One lysine in the target, a globin from Endozoicomonas, stood out for offering a binder both a long nonpolar stem to lean on and a charged tip to pair with. It lay on a largely helical surface, which a 71-residue minibinder met with two helices. All structures and binding outcomes described here were computational estimates, and none was measured.

The target sequence was: METEYTPIFNDSFQRCTGDPDFLDRFYRIFLSSSEEVKAKFSHTDMQLQKKIMLKSLAYMVHANINPASIHKTAINHDKHHLNIAPHFYELWLDSMIQAVEQTDPCFNEKVAQAWRETLQPGINHMIKQYHAS

The starting binder was: NNDDLKIIIAFIKELAADFKEAIKKTPDKDASKYLIKVIKRVAKMMNSLSGNDEDISELIDEALADLEAQL

Folding the sequences together gives this model.
């Protein structure tokens, strides 16, 4: 559902994805948030992982409009595949918003809420699939 | 490099294929144009992360041509 947050998110998304340091800030925050997260990425090609993260963001934006669009991704992350537990999505979202705060010169609480509202539907679908698997 | 570009194009095509299916089920021209812009923005950042200063807009447009033709 399109809301007052949609244009706020879009402008912030454009500003953040125009900053080459945005994803470095995100991963620095995310990997520091939990030793379990840090361990999951200890042997990861981080250049490739940044591209995978950008793809994931596009799917999450799409899921805000059409939640069914992320279903294949949700299956791949469930208990029978990558086994990504729900608490990782909380850390992921919090880390993403902190990276936006460090990147977006227009950051305020409205921007933070726009990112939450845009990304939460995809996260809810991922968590729902995890519990059902 | 050439391997990085192949990865970017593969990701764009994957996104486009999944968005194409969703657009058929929820035909909304403005939403569809918005989602295409999101794919293009993401693709440009992927290219920048690979250290390329080259504008790959034509390659992005070619990868999205089938999706855009349905609008």
């Amino acid at each position: 559902m399109e809301t007052e947050y949609t244009p706020i998110f879009n402008d912030s998304f454009q500003r953040c994805t125009g900053d080459p340091d945005f994803l470095d800030r995100f991963y620095r925050i995310f990997l520091s948030s939990s030793e379990e997260v840090k361990a999951k990425f200890s042997h990861t090609d981080m250049q490739l992982q940044k591209k995978i993260m950008l793809k994931s963001l596009a799917y999450m934006v799409h899921a805000n409009i059409n939640p069914a669009s992320i279903h294949k991704t949700a299956i791949n992350h469930d208990k029978h595949h990558l086994n990504i537990a729900p608490h990782f999505y909380e850390l992921w979202l919090d880390s993403m918003i902190q990276a936006v705060e460090q990147t977006d010169p227009c950051f305020n609480e409205k921007v933070a809420q726009a990112w939450r509202e845009t990304l939460q539907p995809g996260i809810n679908h991922m968590i729902k699939q995890y519990h059902a698997s | 490099n050439n391997d990085d570009l192949k990865i970017i194009i593969a990701f764009i095509k994957e996104l486009a294929a999944d968005f194409k299916e969703a657009i058929k089920k929820t035909p909304d021209k403005d939403a569809s144009k918005y989602l295409i812009k999101v794919i293009k923005r993401v693709a440009k950042m992927m290219n920048s992360l690979s250290g390329n200063d080259e504008d790959i807009s034509e390659l992005i447009d070619e990868a999205l041509a089938d999706l855009e033709a349905q609008l």

That lysine was the target's K55. In the starting model, the binder's F11, L15 and M46 lay against it, while E14 formed a salt bridge with it. The binder's first helix ran from the target's L48 to H62, and its second covered a largely nonpolar patch that included the target's F13, L54 and V61. Each variant was built on the working design, meaning the best design up to that point, and was compared with it.

The first variant combined A22S and M46L. The binder's A22, in the first helix, had only grazed the target's H62 and N66, while M46, in the second, had rested against the target's K51, L54 and K55. Together the replacements were predicted to make the binder bind better, and this became the working design. The serine formed hydrogen bonds to H62 and N66, and the leucine kept K51 and L54 but let go of K55. The binder's D4 also gained a salt bridge to K51. A small hydroxyl group reaching polar neighbors was a plausible source of the gain, although this comparison could not separate the two replacements.

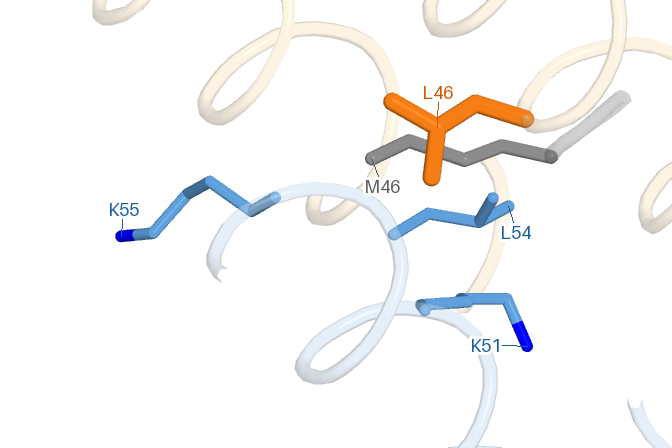
M46L is shown beside the target's K51, L54 and K55, with the old side chain in gray, the new one in orange and target residues in blue. Each close-up shows one of several predicted models, with close polar atoms joined by dashes; the text counts only contacts that most of the models share.

F19Q and D28F came next. The binder's F19, in the first helix, had lain against the target's A58 and H62, and D28, in a loop, had just brushed the target's M1. With both in place, the binder was predicted to fall far short of the working design. No reliable pose emerged, so new contacts could not be assigned. Exchanging an aromatic ring for a polar amide may have removed useful packing, but the loop replacement could also have contributed.

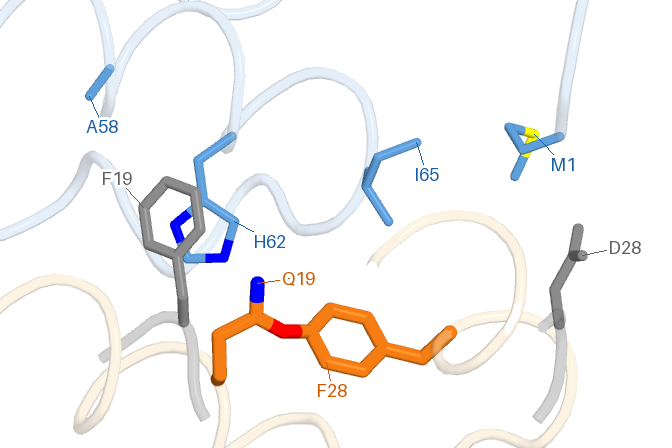
F19Q and D28F are shown near the target's M1, A58, H62 and I65, with the variant laid onto the earlier design's pose.

A31I and L49F enlarged two side chains in the second helix. The binder's A31 had touched the target's I65, and L49 had touched the target's K50 and K51. This variant's predicted binding paralleled that of the working design, so it was not kept. The isoleucine still met I65, while the phenylalanine kept K50 and traded K51 for the target's L23 and L54. The binder's D4 and I7 lost their contacts. There seemed to be room for larger nonpolar groups, but filling it brought no net benefit.

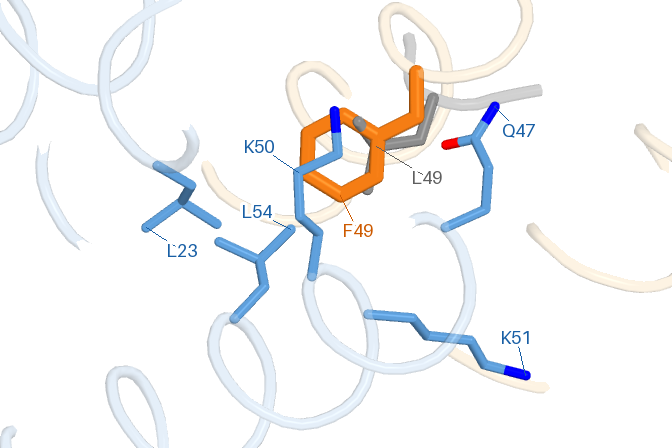
L49F is shown among the target's L23, Q47, K50, K51 and L54.

Another pair was F11M and L35I. The binder's F11, in the first helix, had sat against the target's K51, I52 and K55, and L35, in the second, against the target's H62 and I65. The replacements made no appreciable difference to modelled binding and were set aside. Both new residues kept the same partners. The lysine stems and I52 apparently accepted a flexible nonpolar chain in place of an aromatic ring.

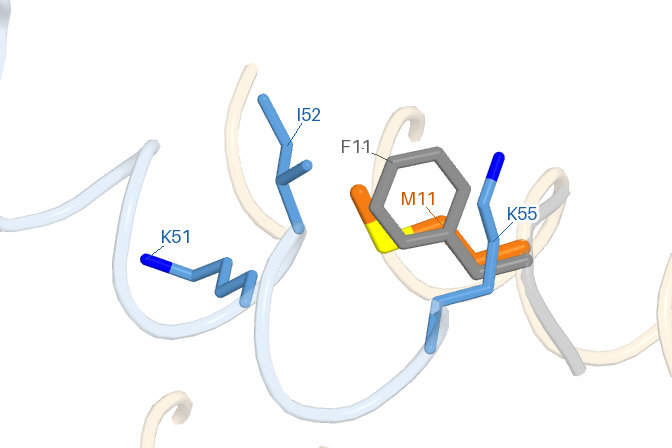
F11M is shown with the target's K51, I52 and K55.

I8L altered only the branching of a first-helix side chain that had leaned on the target's K51. With it in place, the binder was expected to underperform the working design by a wide margin. The leucine made no consistent target contact, and packing was also lost between the binder's D4 and K51 and between its L15 and the target's A58. Isoleucine branches closer to the backbone, which may have suited the lysine stem, though the contacts did not fully explain so large a drop.

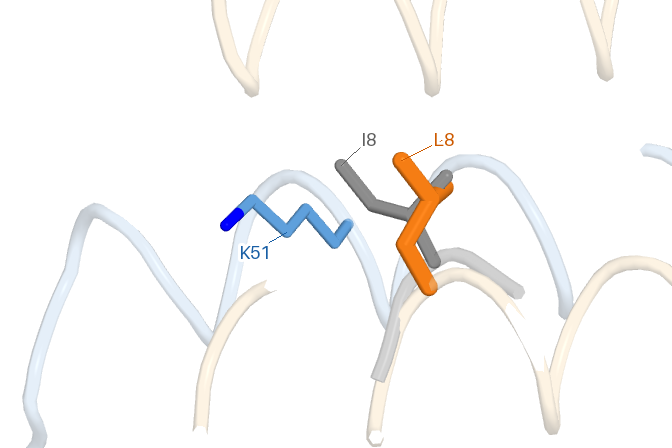
I8L is shown next to the target's K51.

V42Y changed the middle of the second helix, where the valine had nestled among the target's F13, L54 and A58. The variant's predicted binding was far poorer than that of the working design, and no dependable pose was found. The likely reason was size, since a tyrosine ring in a space suited to valine would hold the two surfaces apart.

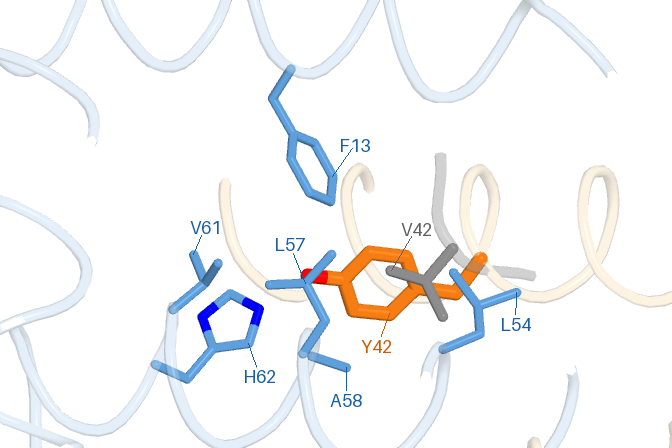
V42Y is shown amid the target's F13, L54, L57, A58, V61 and H62.

E14M was then paired with L46M. The binder's E14, in the first helix, had lain along the target's K55 and formed a salt bridge with it, while L46 had covered the target's K51 and L54. The pair was computed to make the binder bind worse. M14 merely grazed the target's Y59, M46 shifted to L54 and K55, and the binder's D4, I7 and I8 lost packing. Removing the charge opposite K55 was a reasonable explanation, but the return to methionine at position 46 might have shared the cost.

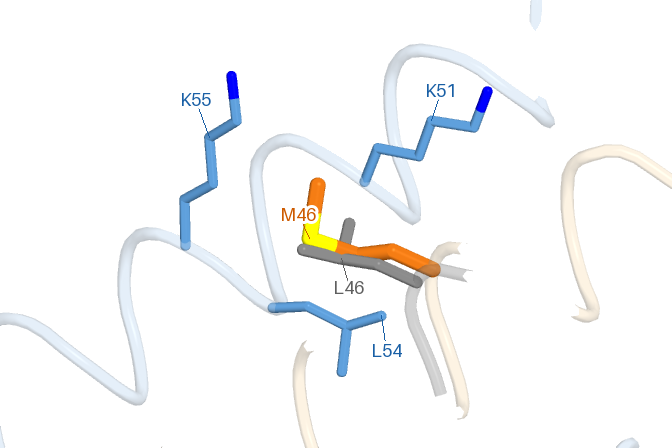
L46M is shown beside the target's K51, L54 and K55.

F11D and M45G affected both helices. The binder's F11 had covered the target's K51, I52 and K55, and M45 had reached the target's T17, L23 and L54. Carrying both, the binder appeared in the prediction to trail the working design badly. The aspartate formed a salt bridge with K55 but abandoned K51 and I52, and the glycine scarcely reached T17 and L54. The new charge pair probably could not repay the lost nonpolar surface, and glycine also tends to destabilize helices. Neither replacement could be blamed alone.

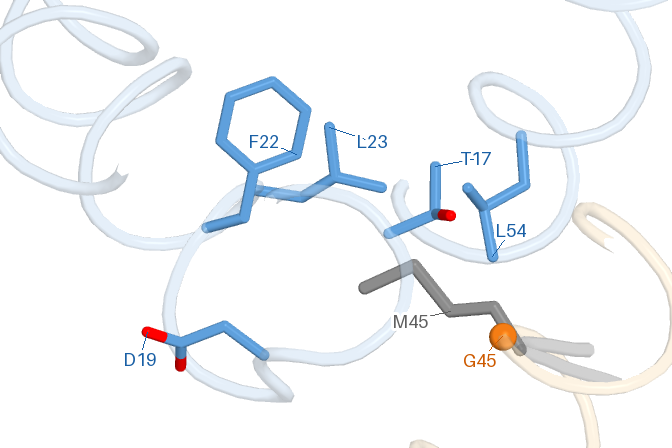
M45G is shown with the target's T17, D19, F22, L23 and L54.

I39M replaced a second-helix residue that had no regular contact with the target. Predicted binding was on a par with the working design, which was retained. The methionine also stayed clear of the target, so this conservative exchange presumably left the interface undisturbed.

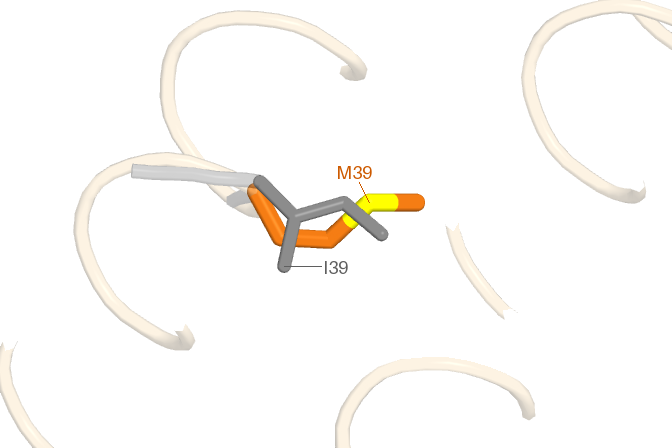
I39M is shown with no target residue close enough to be drawn.

L46D put an acid where the binder's leucine had rested on the target's K51 and L54. It was predicted to make the binder bind much worse. The aspartate formed a salt bridge with K51 but left L54, and the binder's D4 lost its own bridge to that lysine. Leucine and methionine had both covered L54, which suggested that this position needed nonpolar bulk more than a complementary charge.

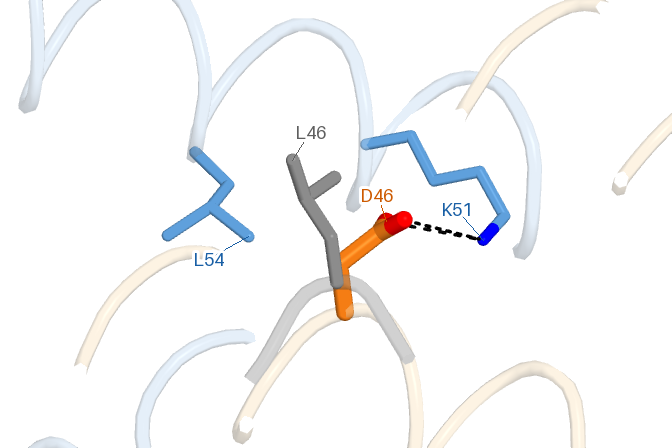
L46D is shown beside the target's K51 and L54.

S22A restored the original alanine where the binder's serine had hydrogen-bonded to the target's H62 and N66. With alanine back, the binder was predicted to lag far behind the working design. It still touched H62, but the hydrogen bonds were gone, as was the more distant salt bridge from the binder's D4 to the target's K51. Because only a hydroxyl had been removed, this was good evidence that the serine mattered, probably by anchoring this end of the first helix.

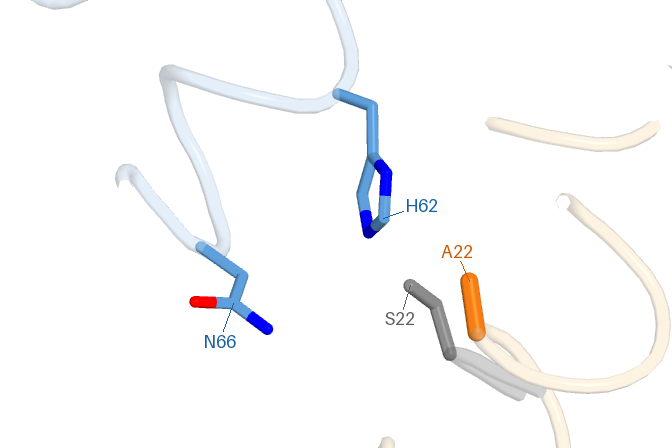
S22A is shown next to the target's H62 and N66.

K37R kept the positive charge of a second-helix residue that had lain against the target's N10. The variant's computed binding fell below that of the working design. The arginine hardly touched N10, and the binder's D4 and I7 lost their contacts, although a few others appeared. The broader guanidinium group may have fitted less well, but the contacts gave no clear cause.

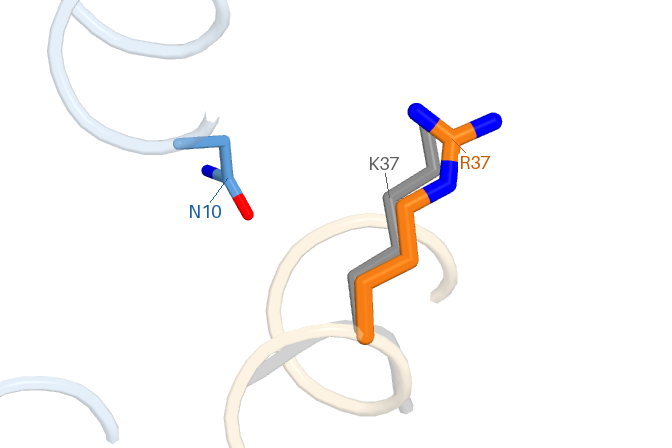
K37R is shown beside the target's N10.

Y34F removed the hydroxyl from a second-helix ring that had sat against the target's T6, F9, N10, V61 and I65. The replacement was predicted to improve binding, and the variant became the working design. The phenylalanine kept T6, F9, N10 and V61 and exchanged I65 for the target's M1. The tyrosine had hydrogen-bonded to N10 in the starting model but no longer did so in the design it was changed from. An unpaired hydroxyl is costly to bury, so a plain ring probably suited these partly nonpolar surroundings better.

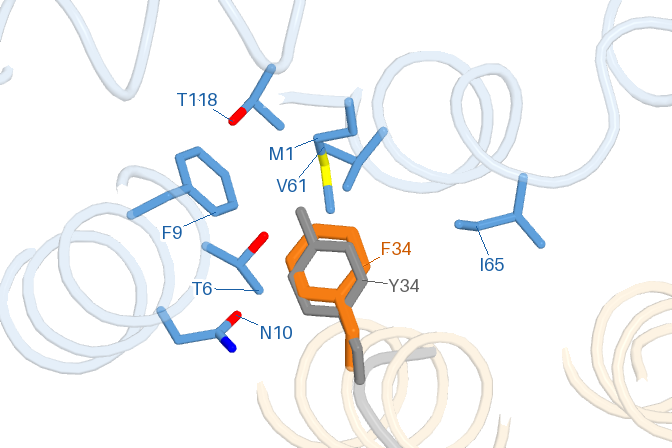
Y34F is shown among the target's M1, T6, F9, N10, V61, I65 and T118.

A31K and S50N followed, both in the second helix. The binder's A31 had touched the target's I65, whereas S50 had no lasting target contact. With these in place, the binder was expected to underperform the working design. The lysine still met I65, the asparagine found no partner, and the binder's D4 lost its hold on the target's K51. A charge beside nonpolar I65 might have been unfavorable, though this pair alone could not establish that.

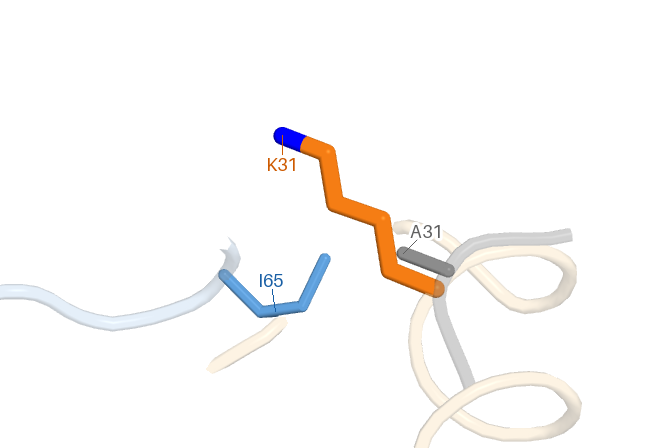
A31K is shown next to the target's I65.

S48K was also combined with S50N, replacing two second-helix serines that had not consistently touched the target. This variant's predicted binding was far weaker than that of the working design. The binder's K48 made no steady contact, and its N50 hydrogen-bonded to the target's K51, while its D4 and I7 lost their partners. Added positive charge near a lysine-rich stretch of the target may have been unwelcome, but no direct contact showed this.

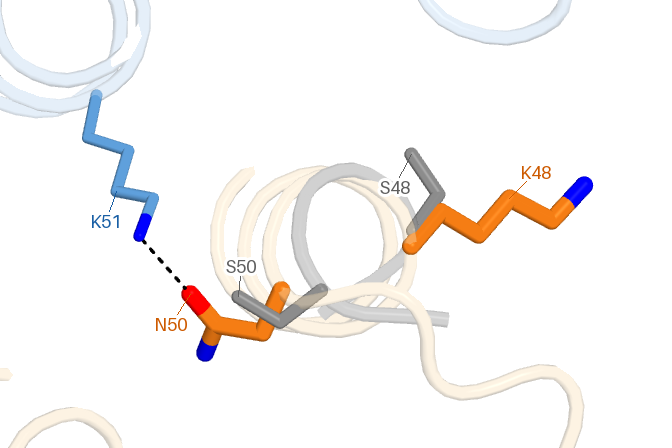
S50N and S48K are shown with the target's K51.

S50N was then made by itself, at the same binder serine that lacked a steady partner. It left predicted binding essentially unchanged and was not adopted. The asparagine only skimmed the target's K51. Its neutrality suggested that A31K and S48K had been the main liabilities in the two preceding variants, although their effects might have depended on the asparagine being present.

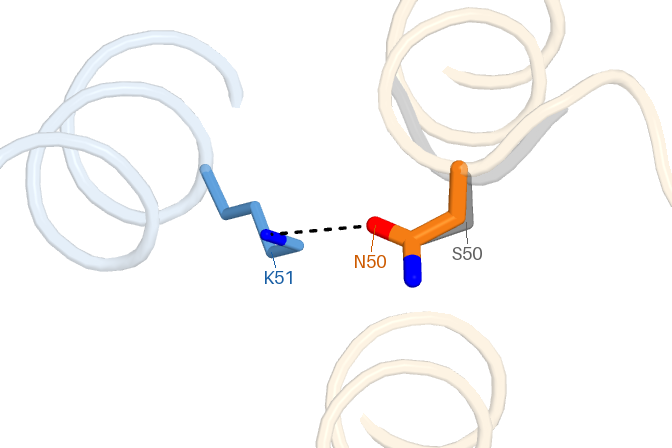
S50N is shown beside the target's K51.

The best design overall carried A22S, Y34F and M46L. It was predicted to bind better than the starting binder, and its interface was modelled with confidence.

Its sequence was: NNDDLKIIIAFIKELAADFKESIKKTPDKDASKFLIKVIKRVAKMLNSLSGNDEDISELIDEALADLEAQL

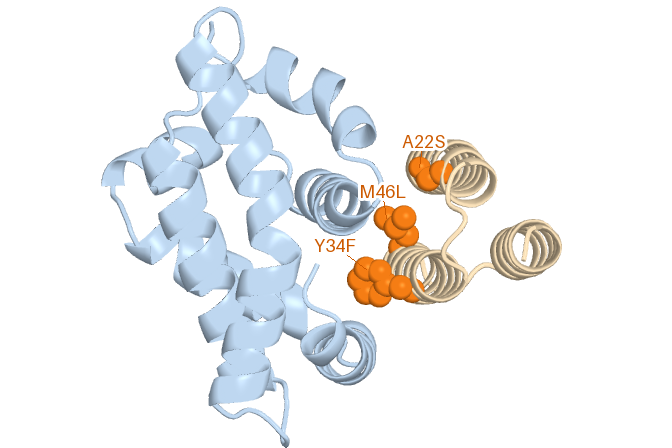
The whole final complex is shown with the target in pale blue, the binder in pale orange and the side chains that differ from the start as orange spheres.

Taken together, the predictions favored a nonpolar center with well-placed polar groups around it. On the binder's first helix, that meant isoleucine at position 8 against the target's K51, phenylalanine or methionine at 11 across the target's K51, I52 and K55, and serine at 22 to hydrogen-bond with the target's H62 and N66. On the second, it meant phenylalanine at 34 beside the target's F9 and V61, a compact valine at 42 among the target's F13, L54 and A58, and leucine at 46 over the target's K51 and L54. Lysine was preferred to arginine at 37. Evidence from paired replacements also supported keeping the binder's acidic E14 and nonpolar F19 and M45. The models disfavored a bulky ring at 42, probably added lysines at 31 and 48, and acids in place of nonpolar packing, even when those acids gained a salt bridge to a target lysine.